Scientist: The target is a glycopeptide from Atheliaceae, with this sequence: MVRLSTSIFTVLSILCTTASAGHSISVNNQCGYGTPTLSAPFTNGQPTNIAGGYSSSGDLTGFIIYLQNGNQCGANGENCLILEGTLNNGYSSVDISKIPPHSFNSPLAFSYTNGAGGRSCNSASCQCDYAAFCKTDDYGAQVGSPDPNASITVTFC

The starting minibinder is: MKIEIKKDSENKARIIIYFDDGSELYIYLDRDPKTGKWFLAELKYIRKDGTQINLMKDILKQL

Co-folded model of the target and the binder:
Amino acid sequence: MVRLSTSIFTVLSILCTTASAGHSISVNNQCGYGTPTLSAPFTNGQPTNIAGGYSSSGDLTGFIIYLQNGNQCGANGENCLILEGTLNNGYSSVDISKIPPHSFNSPLAFSYTNGAGGRSCNSASCQCDYAAFCKTDDYGAQVGSPDPNASITVTFC
Amino acid sequence: MKIEIKKDSENKARIIIYFDDGSELYIYLDRDPKTGKWFLAELKYIRKDGTQINLMKDILKQL
Repeated sequence: MVRLSTSIFTVLSILCTTASAGHSISVNNQCGYGTPTLSAPFTNGQPTNIAGGYSSSGDLTGFIIYLQNGNQCGANGENCLILEGTLNNGYSSVDISKIPPHSFNSPLAFSYTNGAGGRSCNSASCQCDYAAFCKTDDYGAQVGSPDPNASITVTFC
Repeated sequence: MKIEIKKDSENKARIIIYFDDGSELYIYLDRDPKTGKWFLAELKYIRKDGTQINLMKDILKQL
């Protein structure tokens, strides 16, 4: 009697669980209000509820993320604080912006899951050139990563 | 039309295009310090009143 079936299934299970390239956005809304919302080319510009997160095996290019509350924000995050970014295999870039027409509405933070860093904007007076872009030369607010699987956690409040 | 190149640090640079109508395009570049390669990090279009357009989103929407 040959006992090959258990070893074969174990090896096959390990091979089937090898990770593929991909990117994820995890969302933690601790405000007690609002709808985490994403708009991007890959959603055809449609504001999309991402309270459950968003992931892809392909690139996540040119997205914005904001906390909608009723109709406070425009479809492109007007009147609201935005996170803006691209997660791709070549080079990922994420920042928070309050350059008009954007403005602070709720605390917003992000971090890369790989430890590459992040930023937090926790008030309307959050630090320019670090927590957020307030003007175009505030490049210190941007965080980049060359990780081909770069992923982020976004926290509201 | 005027073009300016600013190196903000060893690994961060901007190319700025000033249009005749008073608007500006900011091309943000990051350098990976491990490989020395420069990457497009962000694009911002700034209207003459100082408001930002999220140009990466708008450009890709037209493809």

Colleague: The structures and binding changes are all computed predictions, unconfirmed by measurement.

Scientist: What do the binder swaps Y28F, I46R and Q52E do to binding?

Colleague: They are predicted to impair it severely, leaving no reliable pose. Originally, Y28 on strand 3 hydrogen-bonds to the target's T136 backbone, I46 on strand 4 rests against that threonine, and Q52 on strand 5 bonds to target E84 and S97. Losing the tyrosine hydroxyl or putting an acid beside E84 could hurt, but neither is isolated.

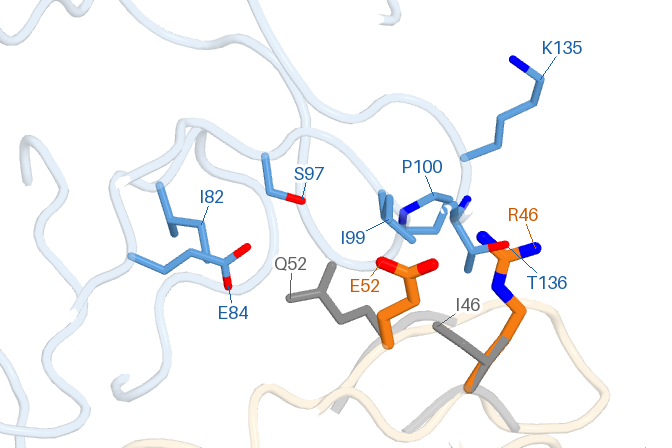
Q52E and I46R overlaid on the earlier pose near target E84, S97 and T136, with old side chains gray, new ones orange and target residues blue. The close-ups each come from a single predicted structure, whose polar contacts are dashed; the text follows the consensus of the predictions, so the two can differ.

Scientist: Do A13P and Y28V cost us any binding?

Colleague: Yes, predicted binding drops sharply, and the binder's placement is uncertain. Valine probably cannot replace the Y28 ring against target F133 and Y139. Binder A13 only grazes Y139, but proline there could distort strand 2.

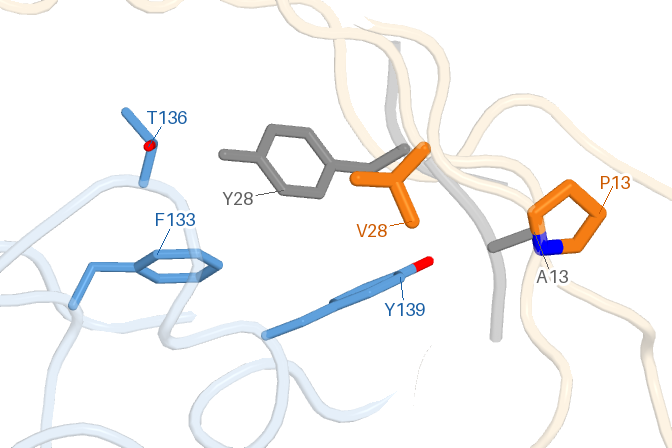
Y28V and A13P overlaid on the earlier pose near target F133, T136 and Y139.

Scientist: Do R14Y and K44F leave binding intact?

Colleague: No, modelled binding is far worse. R14 on strand 2 lies against target D137 and Y139, while K44 on strand 4 forms salt bridges with target E84 and D95. Phenylalanine may leave those acids without a partner, though there is no trustworthy pose to check.

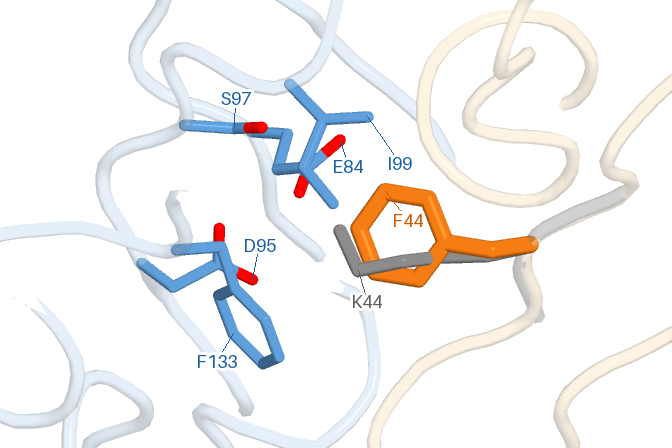
K44F overlaid on the earlier pose near target E84, D95 and F133.

Scientist: Do D30K and G50K impair binding?

Colleague: Yes, heavily, in the prediction, and no convincing complex emerges. D30 on strand 3 hydrogen-bonds to target Y91, Y139 and Q142, a network that a long, positive lysine may not fit. G50 on strand 5 only skims target I99 and P100, but replacing glycine could strain the backbone.

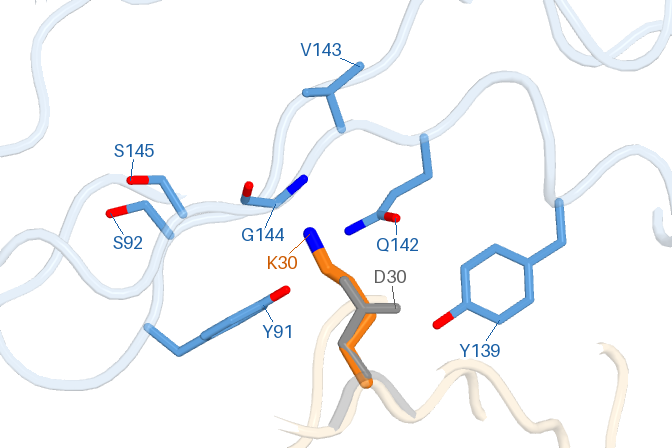
D30K overlaid on the earlier pose near target Y91, Y139 and Q142.

Scientist: Are F39H, Q52A and K61L harmful or helpful to the complex?

Colleague: Helpful, with a large predicted gain, so this becomes the working design. On the binder's helix, K61 hardly reached target P41, whereas leucine nestles against P41, N44 and G45. H39 on strand 4 keeps contact with target Y91. A52 gives up the bonds to target E84 and S97 but retains I99 contact and a backbone bond with P100. The leucine's nonpolar packing is a plausible cause, though the swaps share the credit.

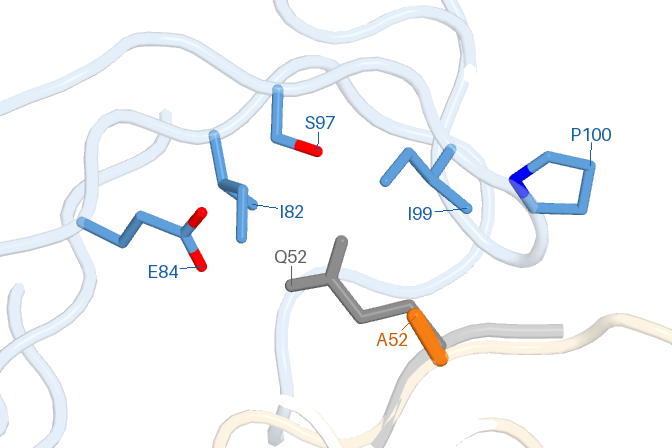
Q52A beside target E84, S97, I99 and P100.

Scientist: Explain what Y26H and A52K do to that design.

Colleague: They greatly weaken predicted binding, with no dependable pose. Y26 on strand 3 touches and hydrogen-bonds to target T136, which the shorter histidine may miss. Lysine at 52 would also bring bulk and charge beside the target's nonpolar I99 and P100.

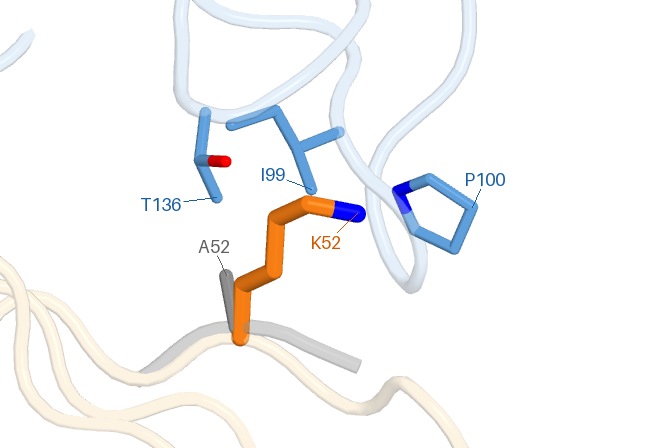
A52K overlaid on the earlier pose near target I99, P100 and T136.

Scientist: Is there a cost to K12Y, L60G and L61F?

Colleague: Yes, a large computed loss, with the pose unresolved. K12 on strand 2 lies along target Y139 and hydrogen-bonds to Q142, while the helix leucines cover target P41. Tyrosine may break that bonding, glycine removes packing and may loosen the helix, and phenylalanine may fit poorly.

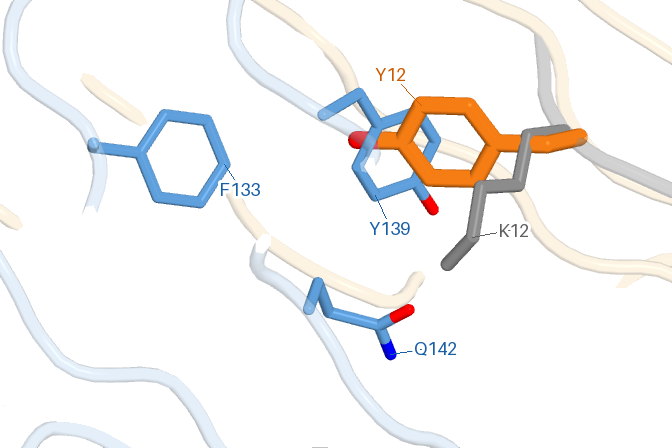
K12Y overlaid on the earlier pose near target F133, Y139 and Q142.

Scientist: Does binding stay intact with K12R and K57L?

Colleague: No, it is predicted to fall steeply. Arginine keeps the bond to the target's Q142 backbone but loses the one to its side chain. On the helix, L57 still meets target S39, A40 and I64 but cannot hydrogen-bond to N76. Both lysine tips may therefore matter.

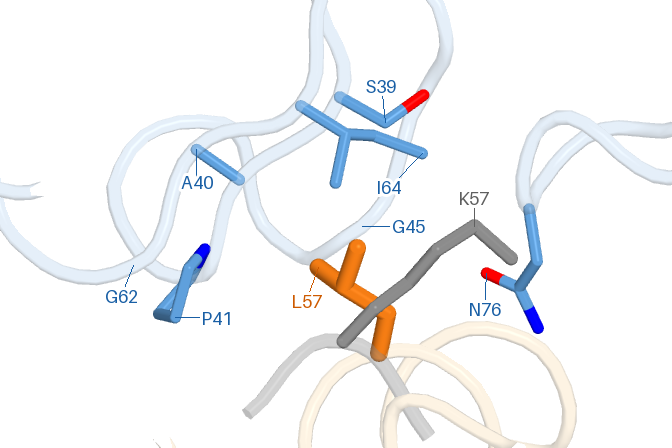
K57L near target S39, A40, I64 and N76, with the old binder overlaid on the new pose.

Scientist: Do D30E and L61K weaken binding?

Colleague: Yes, the prediction is far worse. Restoring lysine at 61 largely undoes the packing around target P41. The longer E30 still bonds to target Y91 and adds a backbone bond to Y139, but both it and binder K12 lose bonds to target Q142. Either site could account for the drop.

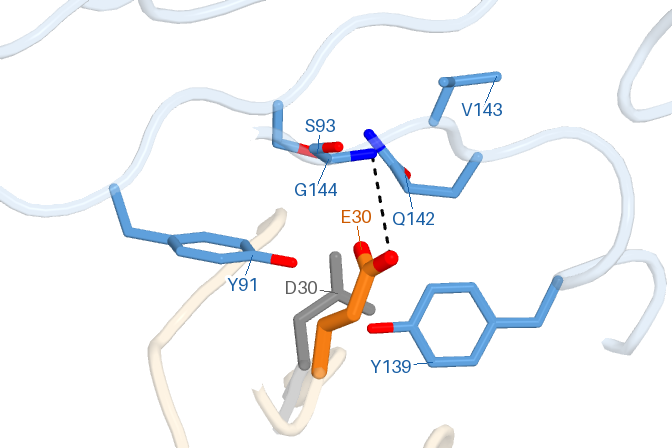
D30E beside target Y91, Y139 and Q142.

Scientist: Do K12Q and Y28I help or harm the complex?

Colleague: They are expected to harm it badly, and no credible pose appears. The original lysine and tyrosine both lean on target Y139. Shortening one and replacing the other's ring with a branched side chain probably undermines that shared patch.

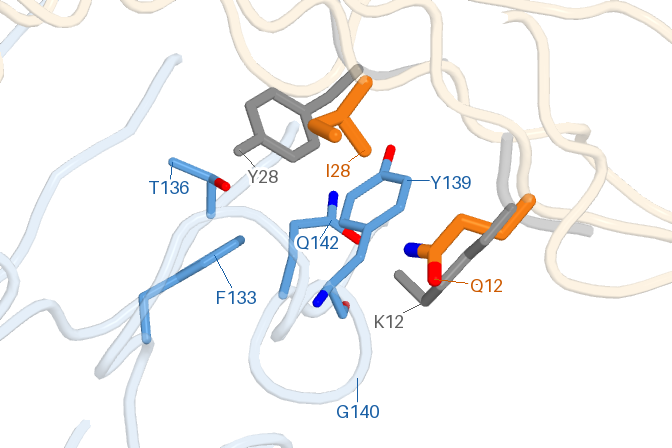
K12Q and Y28I overlaid on the earlier pose near target F133, Y139 and Q142.

Scientist: What happens with D30Q and E42N?

Colleague: Predicted binding improves, and this variant becomes the working design. E42 on strand 4 sat close to the target's acidic E84 and D95, and neutral asparagine hydrogen-bonds to them instead. Q30 keeps its packing with target Y91 and its bond to Q142. Relief of charge repulsion is a likely explanation, although the swaps are not separated.

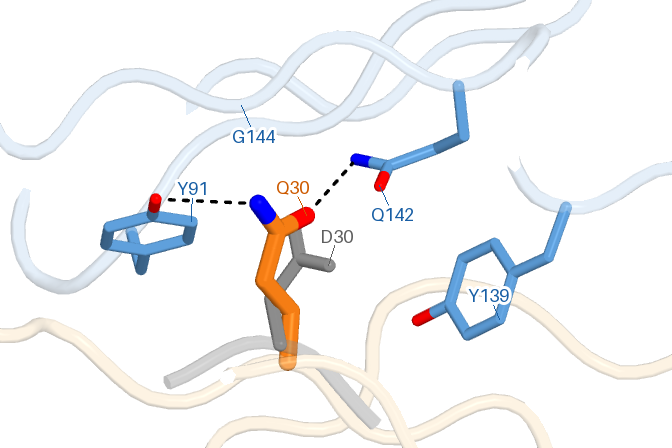
D30Q beside target Y91, Y139 and Q142.

Scientist: Do we lose anything with Y28E, N42Y and A52M?

Colleague: Yes, a great deal of modelled binding, along with any clear pose. Glutamate removes the ring facing target F133 and Y139, and tyrosine may crowd the spot where N42 meets target E84 and D95. Methionine's effect beside target I99 cannot be disentangled.

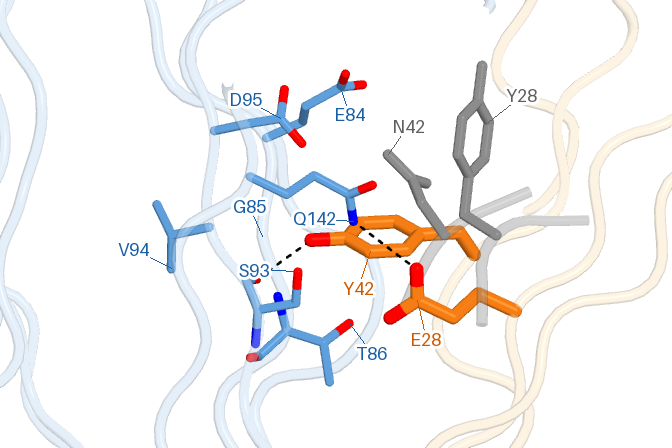
N42Y and Y28E with target E84, D95 and Q142.

Scientist: Do T51I, L60M and L61P preserve binding?

Colleague: Yes, it is predicted to be essentially untouched, and the working design stays. I51 on strand 5 meets target P100 and P101 as threonine did. M60 keeps target P41 but loses T61, and P61 makes no lasting contact. The contacts don't explain this tolerance, which cautions against crediting L61 alone for the earlier gain.

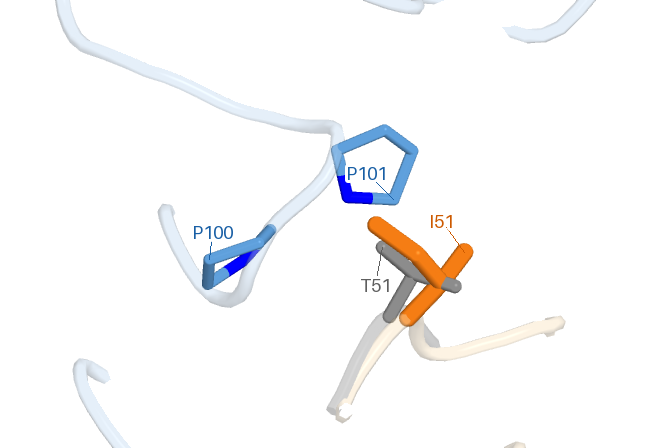
T51I beside target P100 and P101.

Scientist: Is binding impaired by L43I and I46L?

Colleague: No, computed binding improves, and both strand 4 swaps join the working design. Position 43 has no persistent target contact before or after, and L46 rests on target T136 as isoleucine did. Binder R14 gains a salt bridge with target D137. A subtle repositioning of the sheet is possible, but the direct contacts offer little explanation.

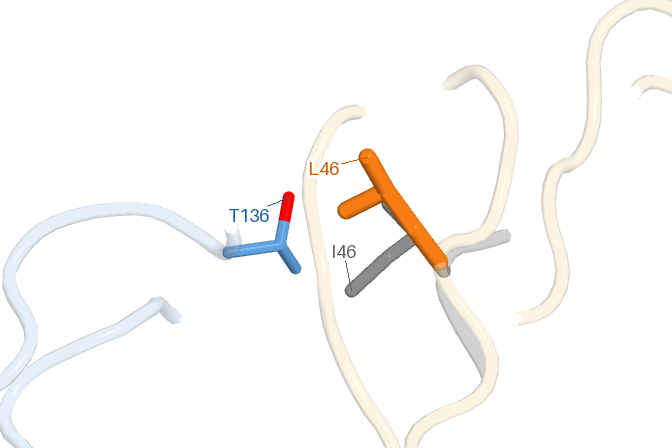
I46L beside target T136.

Scientist: Are R14Q and A52G harmful or helpful?

Colleague: Neither; they are predicted to be roughly neutral and are not kept. Q14 trades the salt bridge for a bond to the target's D137 backbone, while binder K6 pairs with that acid, perhaps compensating. G52 loses contact with target I99 but keeps the backbone bond to P100, which needs no side chain.

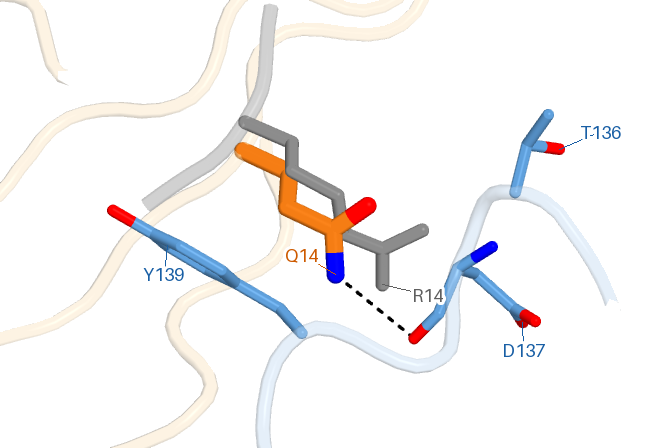
R14Q beside target T136, D137 and Y139.

Scientist: How do Y26W and N54H affect binding?

Colleague: They impair it greatly in the prediction. On strand 5, H54 keeps asparagine's bond to target E84 and adds contacts with I64, I82 and H102. However, W26 loses the hydrogen bond to target T136, binder K12 loses one to target Q142, and binder R14 loses its salt bridge. Those polar losses may outweigh the extra packing.

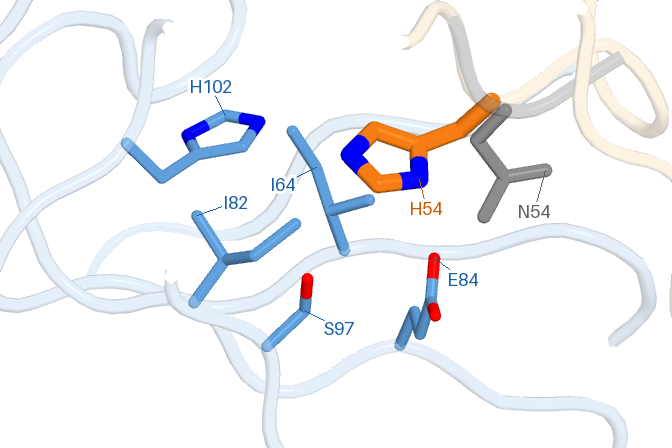
N54H beside target I64, I82, E84 and H102.

Scientist: Do K12N, A52M and L60I cost us anything?

Colleague: Yes, expected binding is much poorer. N12 still touches target Y139 but no longer bonds to it or Q142, and I60 loses leucine's hold on target P41 and T61. M52 additionally reaches target T136, apparently too little to compensate, while binder R14 and Y28 slip off target Y139.

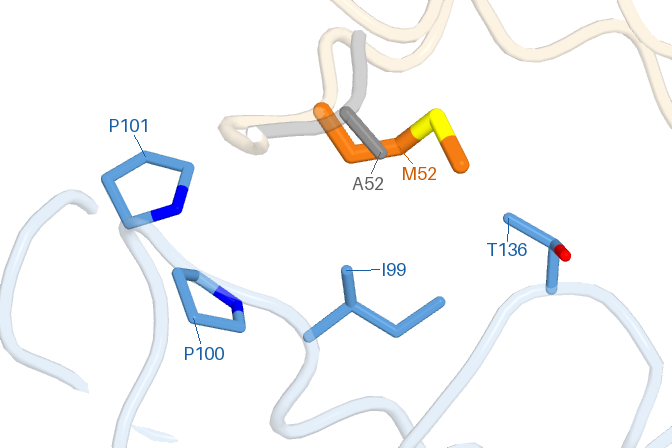
A52M beside target I99, P100 and T136.

Scientist: Do R14M and M56I leave binding intact?

Colleague: Yes, predicted binding is about the same, so the working design stands. Methionine keeps arginine's packing against target D137 and Y139, and binder K6 again takes over the salt bridge, suggesting that charge at 14 is dispensable. On the helix, I56 settles against target G62, which M56 only brushed.

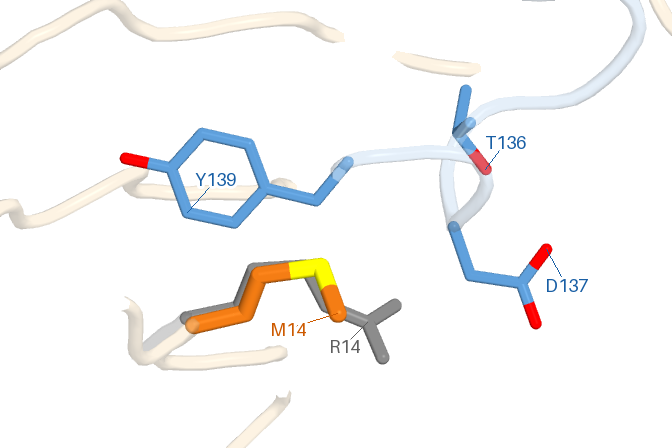
R14M beside target T136, D137 and Y139.

Scientist: Which design comes out best overall?

Colleague: The one carrying D30Q, F39H, E42N, L43I, I46L, Q52A and K61L. It has a confidently modelled interface and is predicted to bind far better than the start. Its sequence is: MKIEIKKDSENKARIIIYFDDGSELYIYLQRDPKTGKWHLANIKYLRKDGTAINLMKDILLQL

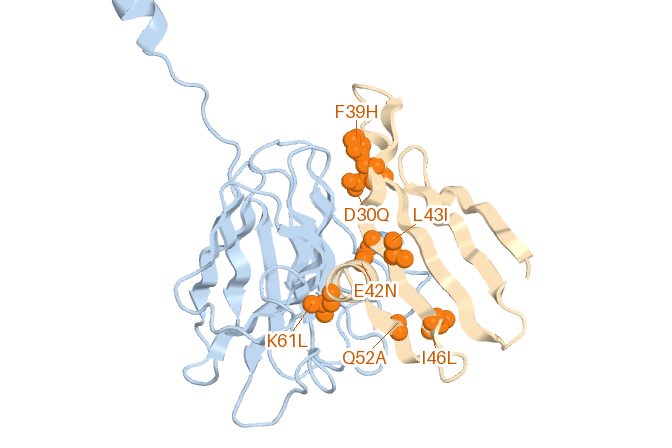
The final complex, with the target pale blue, the binder pale orange and side chains that differ from the start as orange spheres.

Scientist: What does this target want from a binder?

Colleague: The swaps come in groups, so each position's preference is an inference. The predictions favor binder K12, Y26 and Y28, combining packing and hydrogen bonds across target F133, T136, Y139 and Q142. They favor neutral amides at 30, facing target Y91 and Q142, and at 42, near target E84 and D95, with binder K44 and N54 engaging E84. Leucine suits 46, against target T136, and a small residue suits 52, whose backbone bonds to target P100. On the helix, they favor K57 reaching target N76, and leucines at 60 and 61 around target P41. Binder positions 14, 51, 56 and 61 tolerate some change, and 60 accepts methionine.

The predictions argue against replacing binder K12, Y26, Y28, K44 or K57, placing acids near target E84, or putting lysine or methionine at 52. Added bulk appears to be a poor trade when it costs the hydrogen bonds to target T136 and Q142.